# Minibinder design review: GIY-YIG domain-containing protein

The target is a GIY-YIG domain-containing protein.

Target sequence: MNIWYVSIMANKSNSVLYIGCSNNIGERVKEHKFKVFPRSFRAKYNCDKLVYFEEHKSGAEASKRELQMKKWKREWKLNLIKEMNESGSDISMNWNLNFNKLRR

Starting binder: QPPRPVPVIVDVDGEEDEDEELIQPIPLTQEQADRLMEAIPGDPDVTDLGFAAEDDEVVEIDIIAKNRRAQRRLRRITRRIAQ

Predicted structure:
């Protein structure tokens, strides 16, 4: 079936954390990096660094996890990030993202 | 300290946007935002219920609809919840 992801994106300083879910994490990362939705909060806060992600077997499970994480204190989100990504660096930096989505 | 209202942006994925009408934040209480997110769990016509959390004090939500039918539904739900 389709795999869903819960992700945490961040700005450069990790001062802003952006939690979302998607069935296409590569596309989600591109949306953040290219500010596809320029009036959104993801664009307003420059959350273009992928600092954490986890897999789920359905969109419903991913959404429930996203809601749970929304209720966490910031400290708990940071601890979760450290477990996967000790440096807090951009995990997607080594990803081969295809930027041909913009039909130019 | 009293909880802060949560602004919610509803936008449409895809084509170039008509942005002024779609992006006016709708302030919601934390409880109203929770109800909104529970009403649309993992809907394939809705991409991403992101939160922009700076500290425990600030939560802002993006909701992006993949088509106009989903967009209209989300706007009705959001306005009903926001009162």
């Amino acid at each position: 079936m389709n795999i869903w992801y819960v992700s945490i994106m961040a700005n450069k300083s990790n001062s802003v954390l952006y939690i979302g879910c998607s069935n296409n994490i590569g596309e989600r990362v591109k949306e953040h990096k290219f500010k596809v939705f320029p009036r959104s909060f993801r664009a307003k806060y420059n959350c273009d660094k992928l600092v954490y992600f986890e897999e789920h077997k359905s969109g419903a499970e991913a959404s429930k996890r996203e809601l749970q994480m929304k209720k966490w204190k910031r400290e708990w989100k940071l601890n979760l990030i450290k477990e996967m990504n000790e440096s807090g660096s951009d995990i997607s930096m080594n990803w081969n993202l295809n930027f041909n989505k913009l039909r130019r | 300290q009293p909880p802060r209202p949560v602004p919610v942006i509803v936008d449409v994925d895809g084509e170039e946007d008509e942005d002024e009408e779609l992006i006016q934040p709708i302030p919601l209480t934390q409880e109203q935002a929770d109800r909104l997110m529970e009403a649309i769990p993992g809907d394939p016509d809705v991409t991403d219920l992101g939160f922009a959390a700076e500290d425990d004090e600030v939560v802002e939500i993006d909701i992006i609809a993949k088509n106009r039918r989903a967009q209209r539904r989300l706007r009705r739900i959001t306005r009903r919840i926001a009162q």

Nothing here is measured; every structure and outcome is a prediction.

## P41A

With P41A, predicted binding goes up sharply over the starting binder, and this design becomes the reference. In a binder loop, Pro41 only grazes target Ser63, and Ala41 grazes target Ala60 and Ser63. Such light contacts do not explain the gain, though removing proline may free the backbone to settle better.

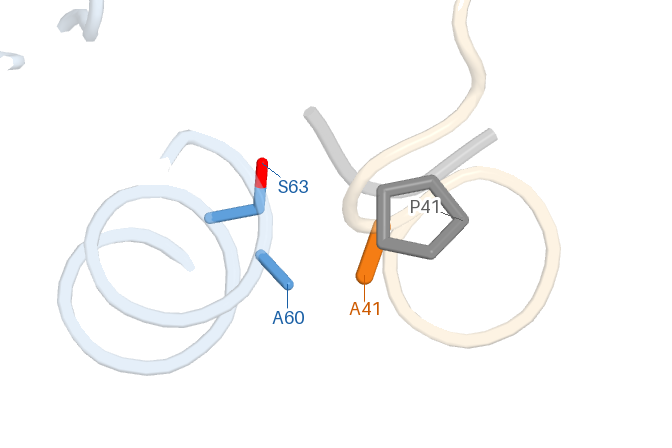
P41A beside target Ala60 and Ser63, with the old side chain gray, the new one orange and target residues blue. Throughout, dashed lines are the polar contacts of just the one model drawn; the description keeps to bonds found in a majority of the models.

## E15D, A53E and D62V

The E15D, A53E and D62V design is classed as enhancing predicted affinity and becomes the reference. On binder strand 3, Glu53 keeps the backbone hydrogen bond to target Leu17 and adds a salt bridge to target Lys77. On strand 4, Val62 gives up a salt bridge to target Arg42, while binder loop position 15 has no lasting contact either way. The new charge pair plausibly helps, but no swap is isolated.

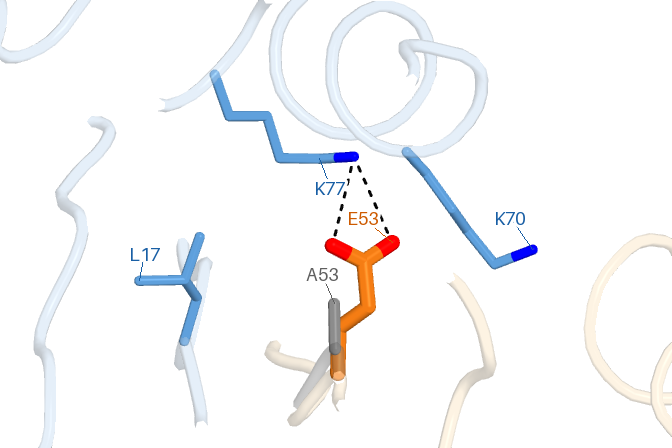
A53E with target Leu17, Lys70 and Lys77.

## F51M

Computationally, the binder carrying F51M binds far less well than the reference. Phe51, on binder strand 3, lies against target Ile19, Glu66 and Lys70. Methionine keeps the backbone pairing with Ile19 but loses the Glu66 contact, suggesting that a flexible chain fills this site less well than a flat ring.

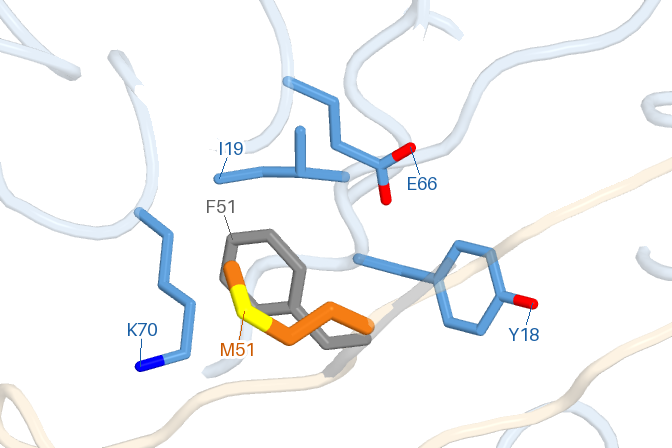
F51M with target Tyr18, Ile19, Glu66 and Lys70.

## D11F, D15E and V62D

Predicted binding goes down with D11F, D15E and V62D. On binder strand 1, Phe11 reaches target Phe37 and Ser40, where aspartate makes no lasting contact. Binder Asp62 hydrogen-bonds to target Tyr18 and pairs with target Arg42, while binder Glu15 stays off the interface. These contacts look helpful and leave the decline unexplained.

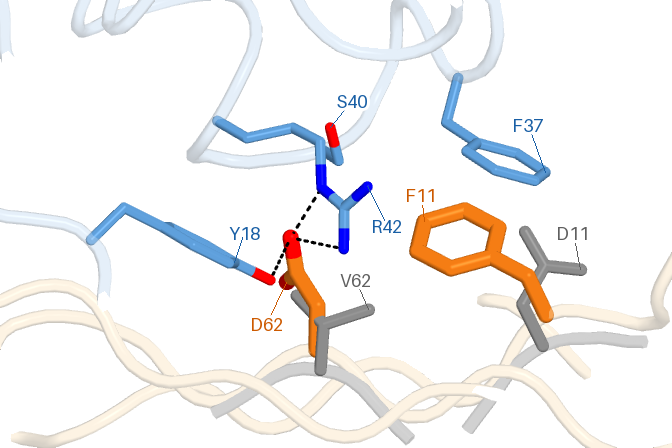
V62D and D11F with target Tyr18, Phe37, Ser40 and Arg42.

## D11A, G42L and V46A

Together, D11A, G42L and V46A are predicted to be affinity-reducing. In the binder loop, Leu42 rests on target Ala60, the backbone hydrogen bond to target Ser63 passes from Gly42 to Ala41, and Ala46 loses a glancing contact with target Trp4. Binder Ala11 gains contact with target Phe37. The loop may need glycine's flexibility, though any of the swaps could contribute.

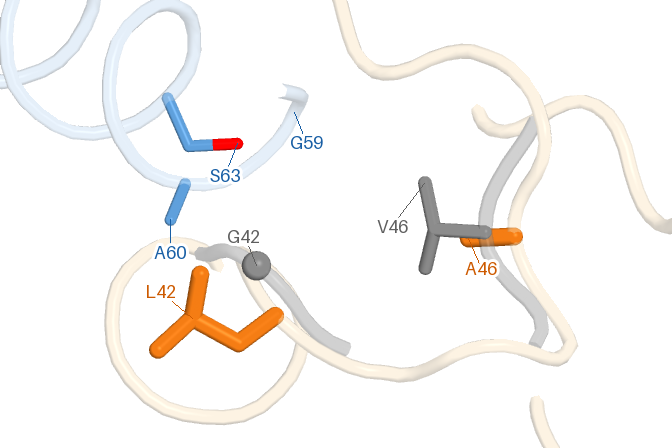
G42L and V46A with target Gly59, Ala60 and Ser63.

## F51L

In modelled binding, F51L compares very unfavorably with the reference. Binder Leu51 retains the backbone pairing and still touches target Ile19, Glu66 and Lys70, so its contacts do not explain the loss. Read alongside methionine, it suggests that hydrophobicity is insufficient and the ring's shape matters.

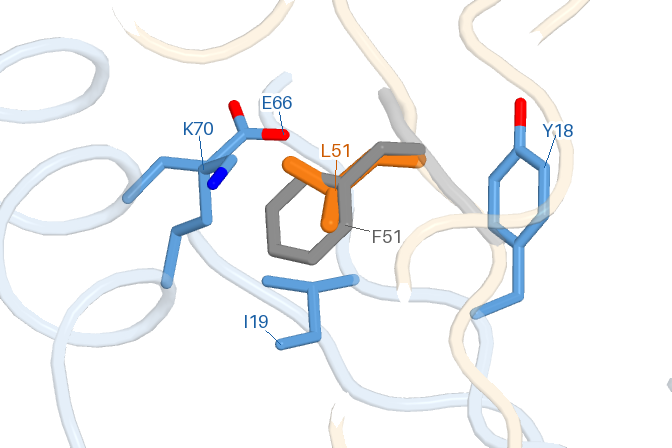
F51L with target Tyr18, Ile19, Glu66 and Lys70.

## D48L, L49E and E53K

With D48L, L49E and E53K, predicted binding drops steeply. In the reference, these strand 3 positions supply a salt bridge to target Arg28, backbone pairing with target Cys21 and a salt bridge to target Lys77, respectively. The variant cannot be placed reliably, so its contacts are unknown. Removing acids that face basic residues is one plausible cost.

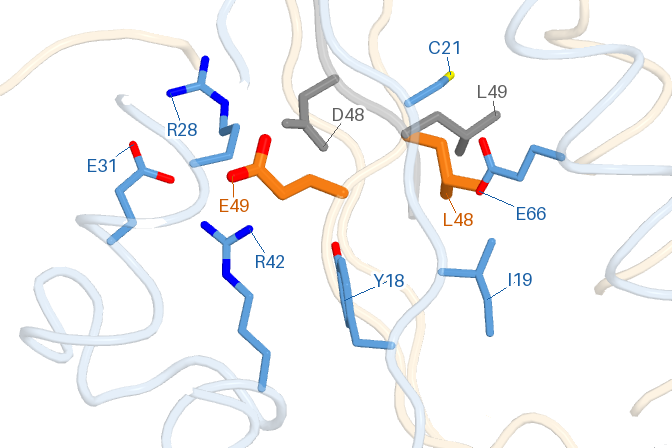
D48L and L49E laid onto the reference pose, near target Cys21, Arg28, Arg42 and Glu66.

## E16F, M37I and A41V

The prediction for E16F, M37I and A41V is strongly affinity-reducing. On binder helix 1, Ile37 keeps methionine's contacts with target Leu67 and Lys70 but misses Glu66. Binder Val41 touches target Ser63 and Lys64 as well as Leu67, and binder position 16 remains out of contact. Branched side chains may fit poorly against this target helix, but their effects cannot be separated.

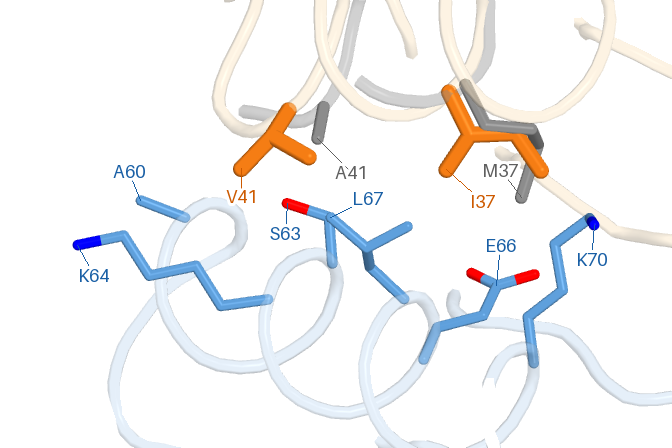
M37I and A41V with target Ser63, Lys64, Glu66, Leu67 and Lys70.

## D13Q, F51Y and E53M

The binder carrying D13Q, F51Y and E53M is computed to bind less well than the reference. Binder Tyr51 preserves the ring's packing and adds hydrogen bonds to the target backbone at Glu66 and Lys70. However, binder Gln13 and Met53 lose salt bridges to target Arg28 and Lys77, respectively. Those losses may explain the result, leaving tyrosine's own effect open.

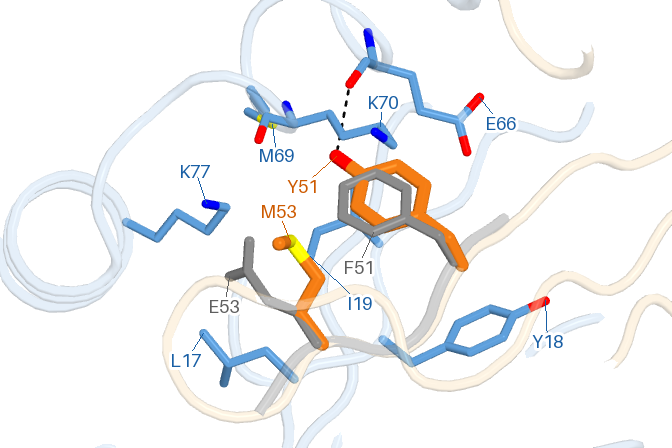
F51Y and E53M with target Leu17, Ile19, Glu66, Lys70 and Lys77.

## D48K, E53D and E60K

Expected binding falls sharply with D48K, E53D and E60K. Binder Lys48 puts a positive charge beside target Arg28 in place of a salt bridge. Binder Asp53 still pairs with target Lys77, and binder Lys60 lies against target Phe37 and Phe41, where glutamate makes little contact. The whole pose shifts, possibly in part through repulsion at Arg28.

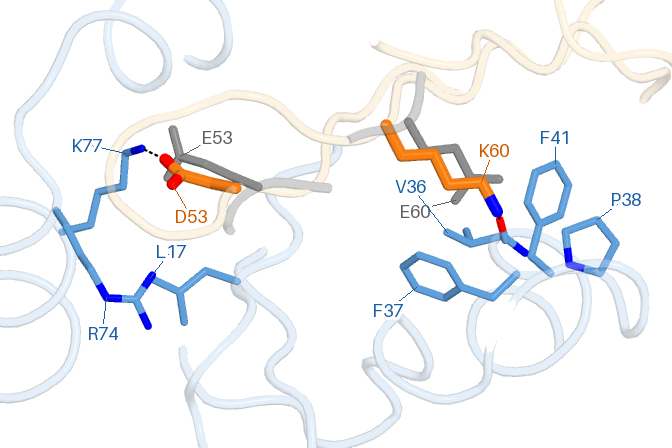
E53D and E60K with target Leu17, Phe37, Phe41, Arg74 and Lys77.

## E53D

On its own, E53D is classed as reducing predicted affinity. Binder Asp53 keeps its links to target Leu17 and Lys77 and adds a salt bridge to target Arg74. Elsewhere, binder Ala41 loses contact with target Leu67, and hydrogen bonds to target Ser63 and Ser22 disappear. The shorter acid may satisfy nearby charges at the expense of the wider fit.

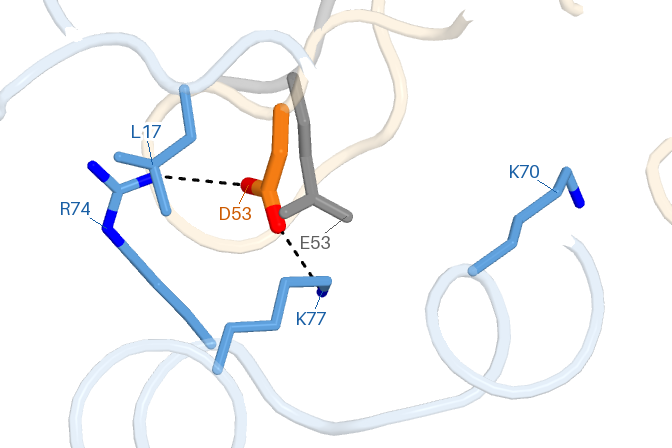
E53D with target Leu17, Lys70, Arg74 and Lys77.

## I9L, D48K and V62M

Computationally, the I9L, D48K and V62M design binds less favorably than the reference. Binder Lys48 pairs with target Glu31, but the salt bridges from binder positions 48 and 13 to target Arg28 are lost. Binder Met62 settles against target Ser40 and Phe41, while binder position 9 stays marginal. The new charge pair may be a poor trade for those at Arg28.

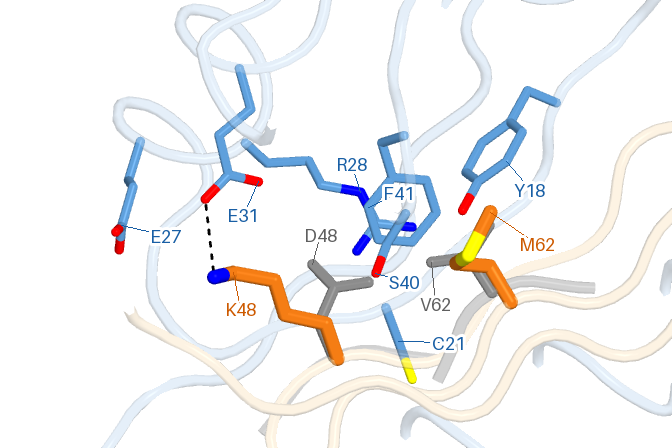
D48K and V62M with target Arg28, Glu31, Ser40 and Phe41.

## D11F, E60G and V62D

With D11F, E60G and V62D, predicted binding goes up, and this design becomes the reference. Binder Phe11 newly covers target Phe37, Arg39 and Ser40. Replacing a loosely engaged valine, binder Asp62 hydrogen-bonds to target Tyr18 and the backbone of target Phe41 and Arg42. Binder Gly60 only brushes Phe41.

The earlier design with D11F and V62D differs only in having glutamate at binder positions 15 and 60. Removing Glu60 may let neighboring residues seat better, but retaining Asp15 could also matter.

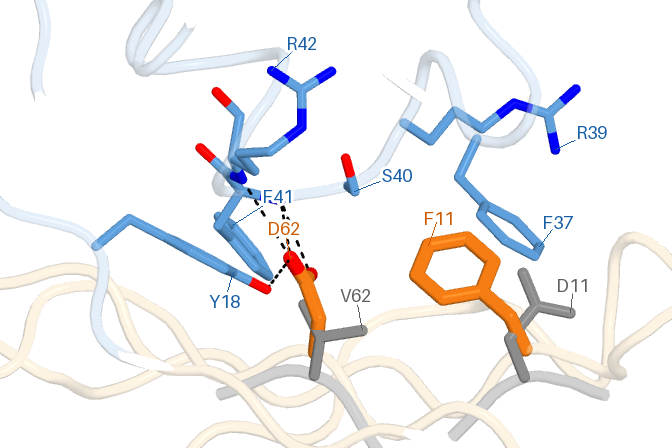
V62D and D11F with target Tyr18, Phe37, Arg39, Ser40, Phe41 and Arg42.

## E20K, D34N and I61Q

The E20K, D34N and I61Q design is predicted to be strongly affinity-reducing. In the reference, binder Glu20 and Asp34 form salt bridges to target Arg39 and Lys70, respectively, and binder Ile61 skims target Phe41. No dependable placement emerges for the variant. Charge reversal near Arg39, or a polar residue unsettling binder strand 4, could contribute.

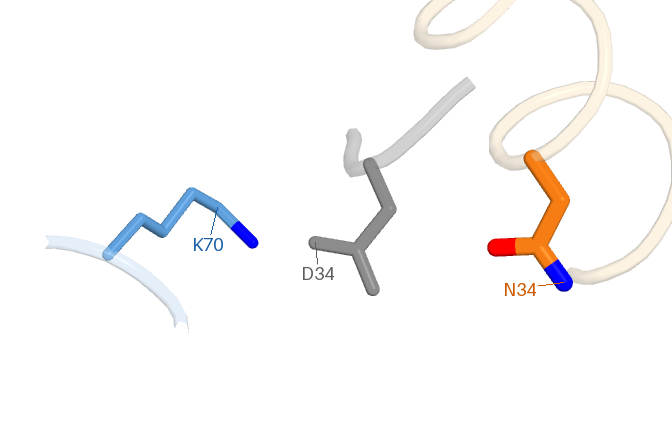
D34N laid onto the reference pose beside target Lys70.

## D48H, E54Y and I64Y

In the modelling, the binder carrying D48H, E54Y and I64Y binds comparably to the reference, which stays in place. Binder His48 loses the salt bridge to target Arg28 but still touches it, and hydrogen-bonds to target Tyr18 and the Cys21 backbone. Binder Tyr54 extends from target Val16 to Ser15, and binder Tyr64 from target Phe37 to Arg28. These additions may offset the lost charge pair.

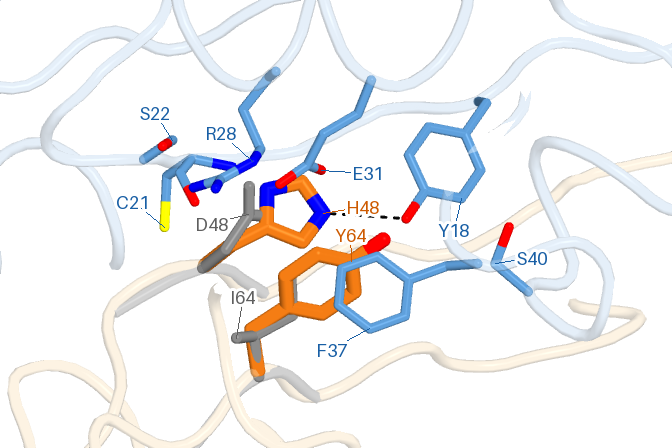
D48H and I64Y with target Tyr18, Cys21, Ser22, Arg28 and Phe37.

## R4E, D34G and D62N

Predicted binding stays about level with R4E, D34G and D62N, and the swaps are not kept. Binder Gly34 gives up the salt bridge to target Lys70, suggesting it is dispensable here. Binder Asn62 keeps the hydrogen bond to the target Phe41 backbone but loses those to target Tyr18 and Arg42. Binder Glu4 loses only a faint contact with target Tyr45.

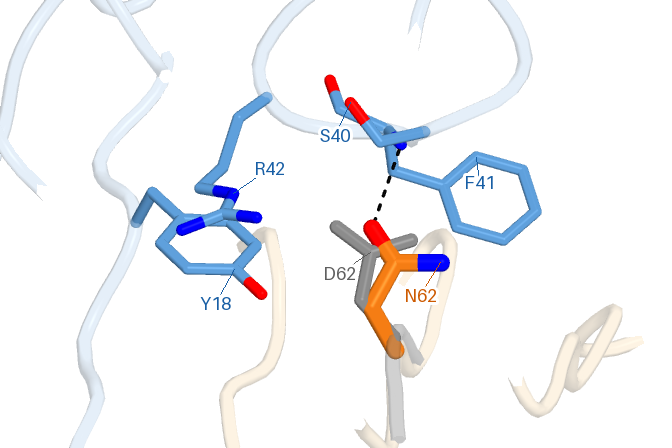
D62N with target Tyr18, Ser40, Phe41 and Arg42.

## D11F, E15D, P41A, A53E and E60G together

The top-ranked design is the reference set by D11F, E60G and V62D. It also carries E15D, P41A and A53E, has its original Asp62 back, and is predicted to bind far better than the starting binder.

Final binder: QPPRPVPVIVFVDGDEDEDEELIQPIPLTQEQADRLMEAIAGDPDVTDLGFAEEDDEVVGIDIIAKNRRAQRRLRRITRRIAQ

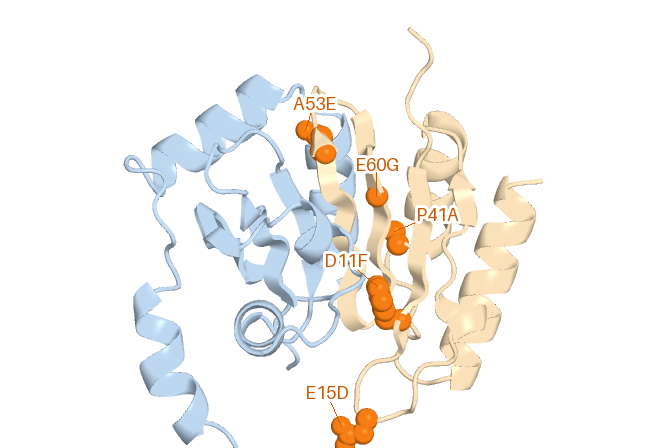
The final complex, with the target pale blue, the binder pale orange and side chains that differ from the start as orange spheres.

## What the predictions favor

The predictions favor a binder strand whose positions 49, 51 and 53 pair with the backbone of target Cys21, Ile19 and Leu17. Single swaps give the firmest side-chain preferences: phenylalanine over methionine or leucine at binder position 51, glutamate over aspartate at 53, facing target Lys77, and alanine over proline at 41.

Combined swaps more tentatively favor binder Met37 and Gly42 along the target helix, and acidic binder residues 13, 48 and 20 facing target Arg28 and Arg39. Binder Phe11 on target Phe37 and a small hydrogen-bonding residue at binder position 62 are favored when accompanied by binder Asp15 and Gly60. Binder His48, Gly34 and Asn62 are tolerated in the combinations tried.

The binder changes to avoid are losing the ring at 51 and, less certainly, lysine at 20, 48 or 53, branching at 37 or 41, and bulk at 42. Added contacts alone are no assurance of better predicted binding.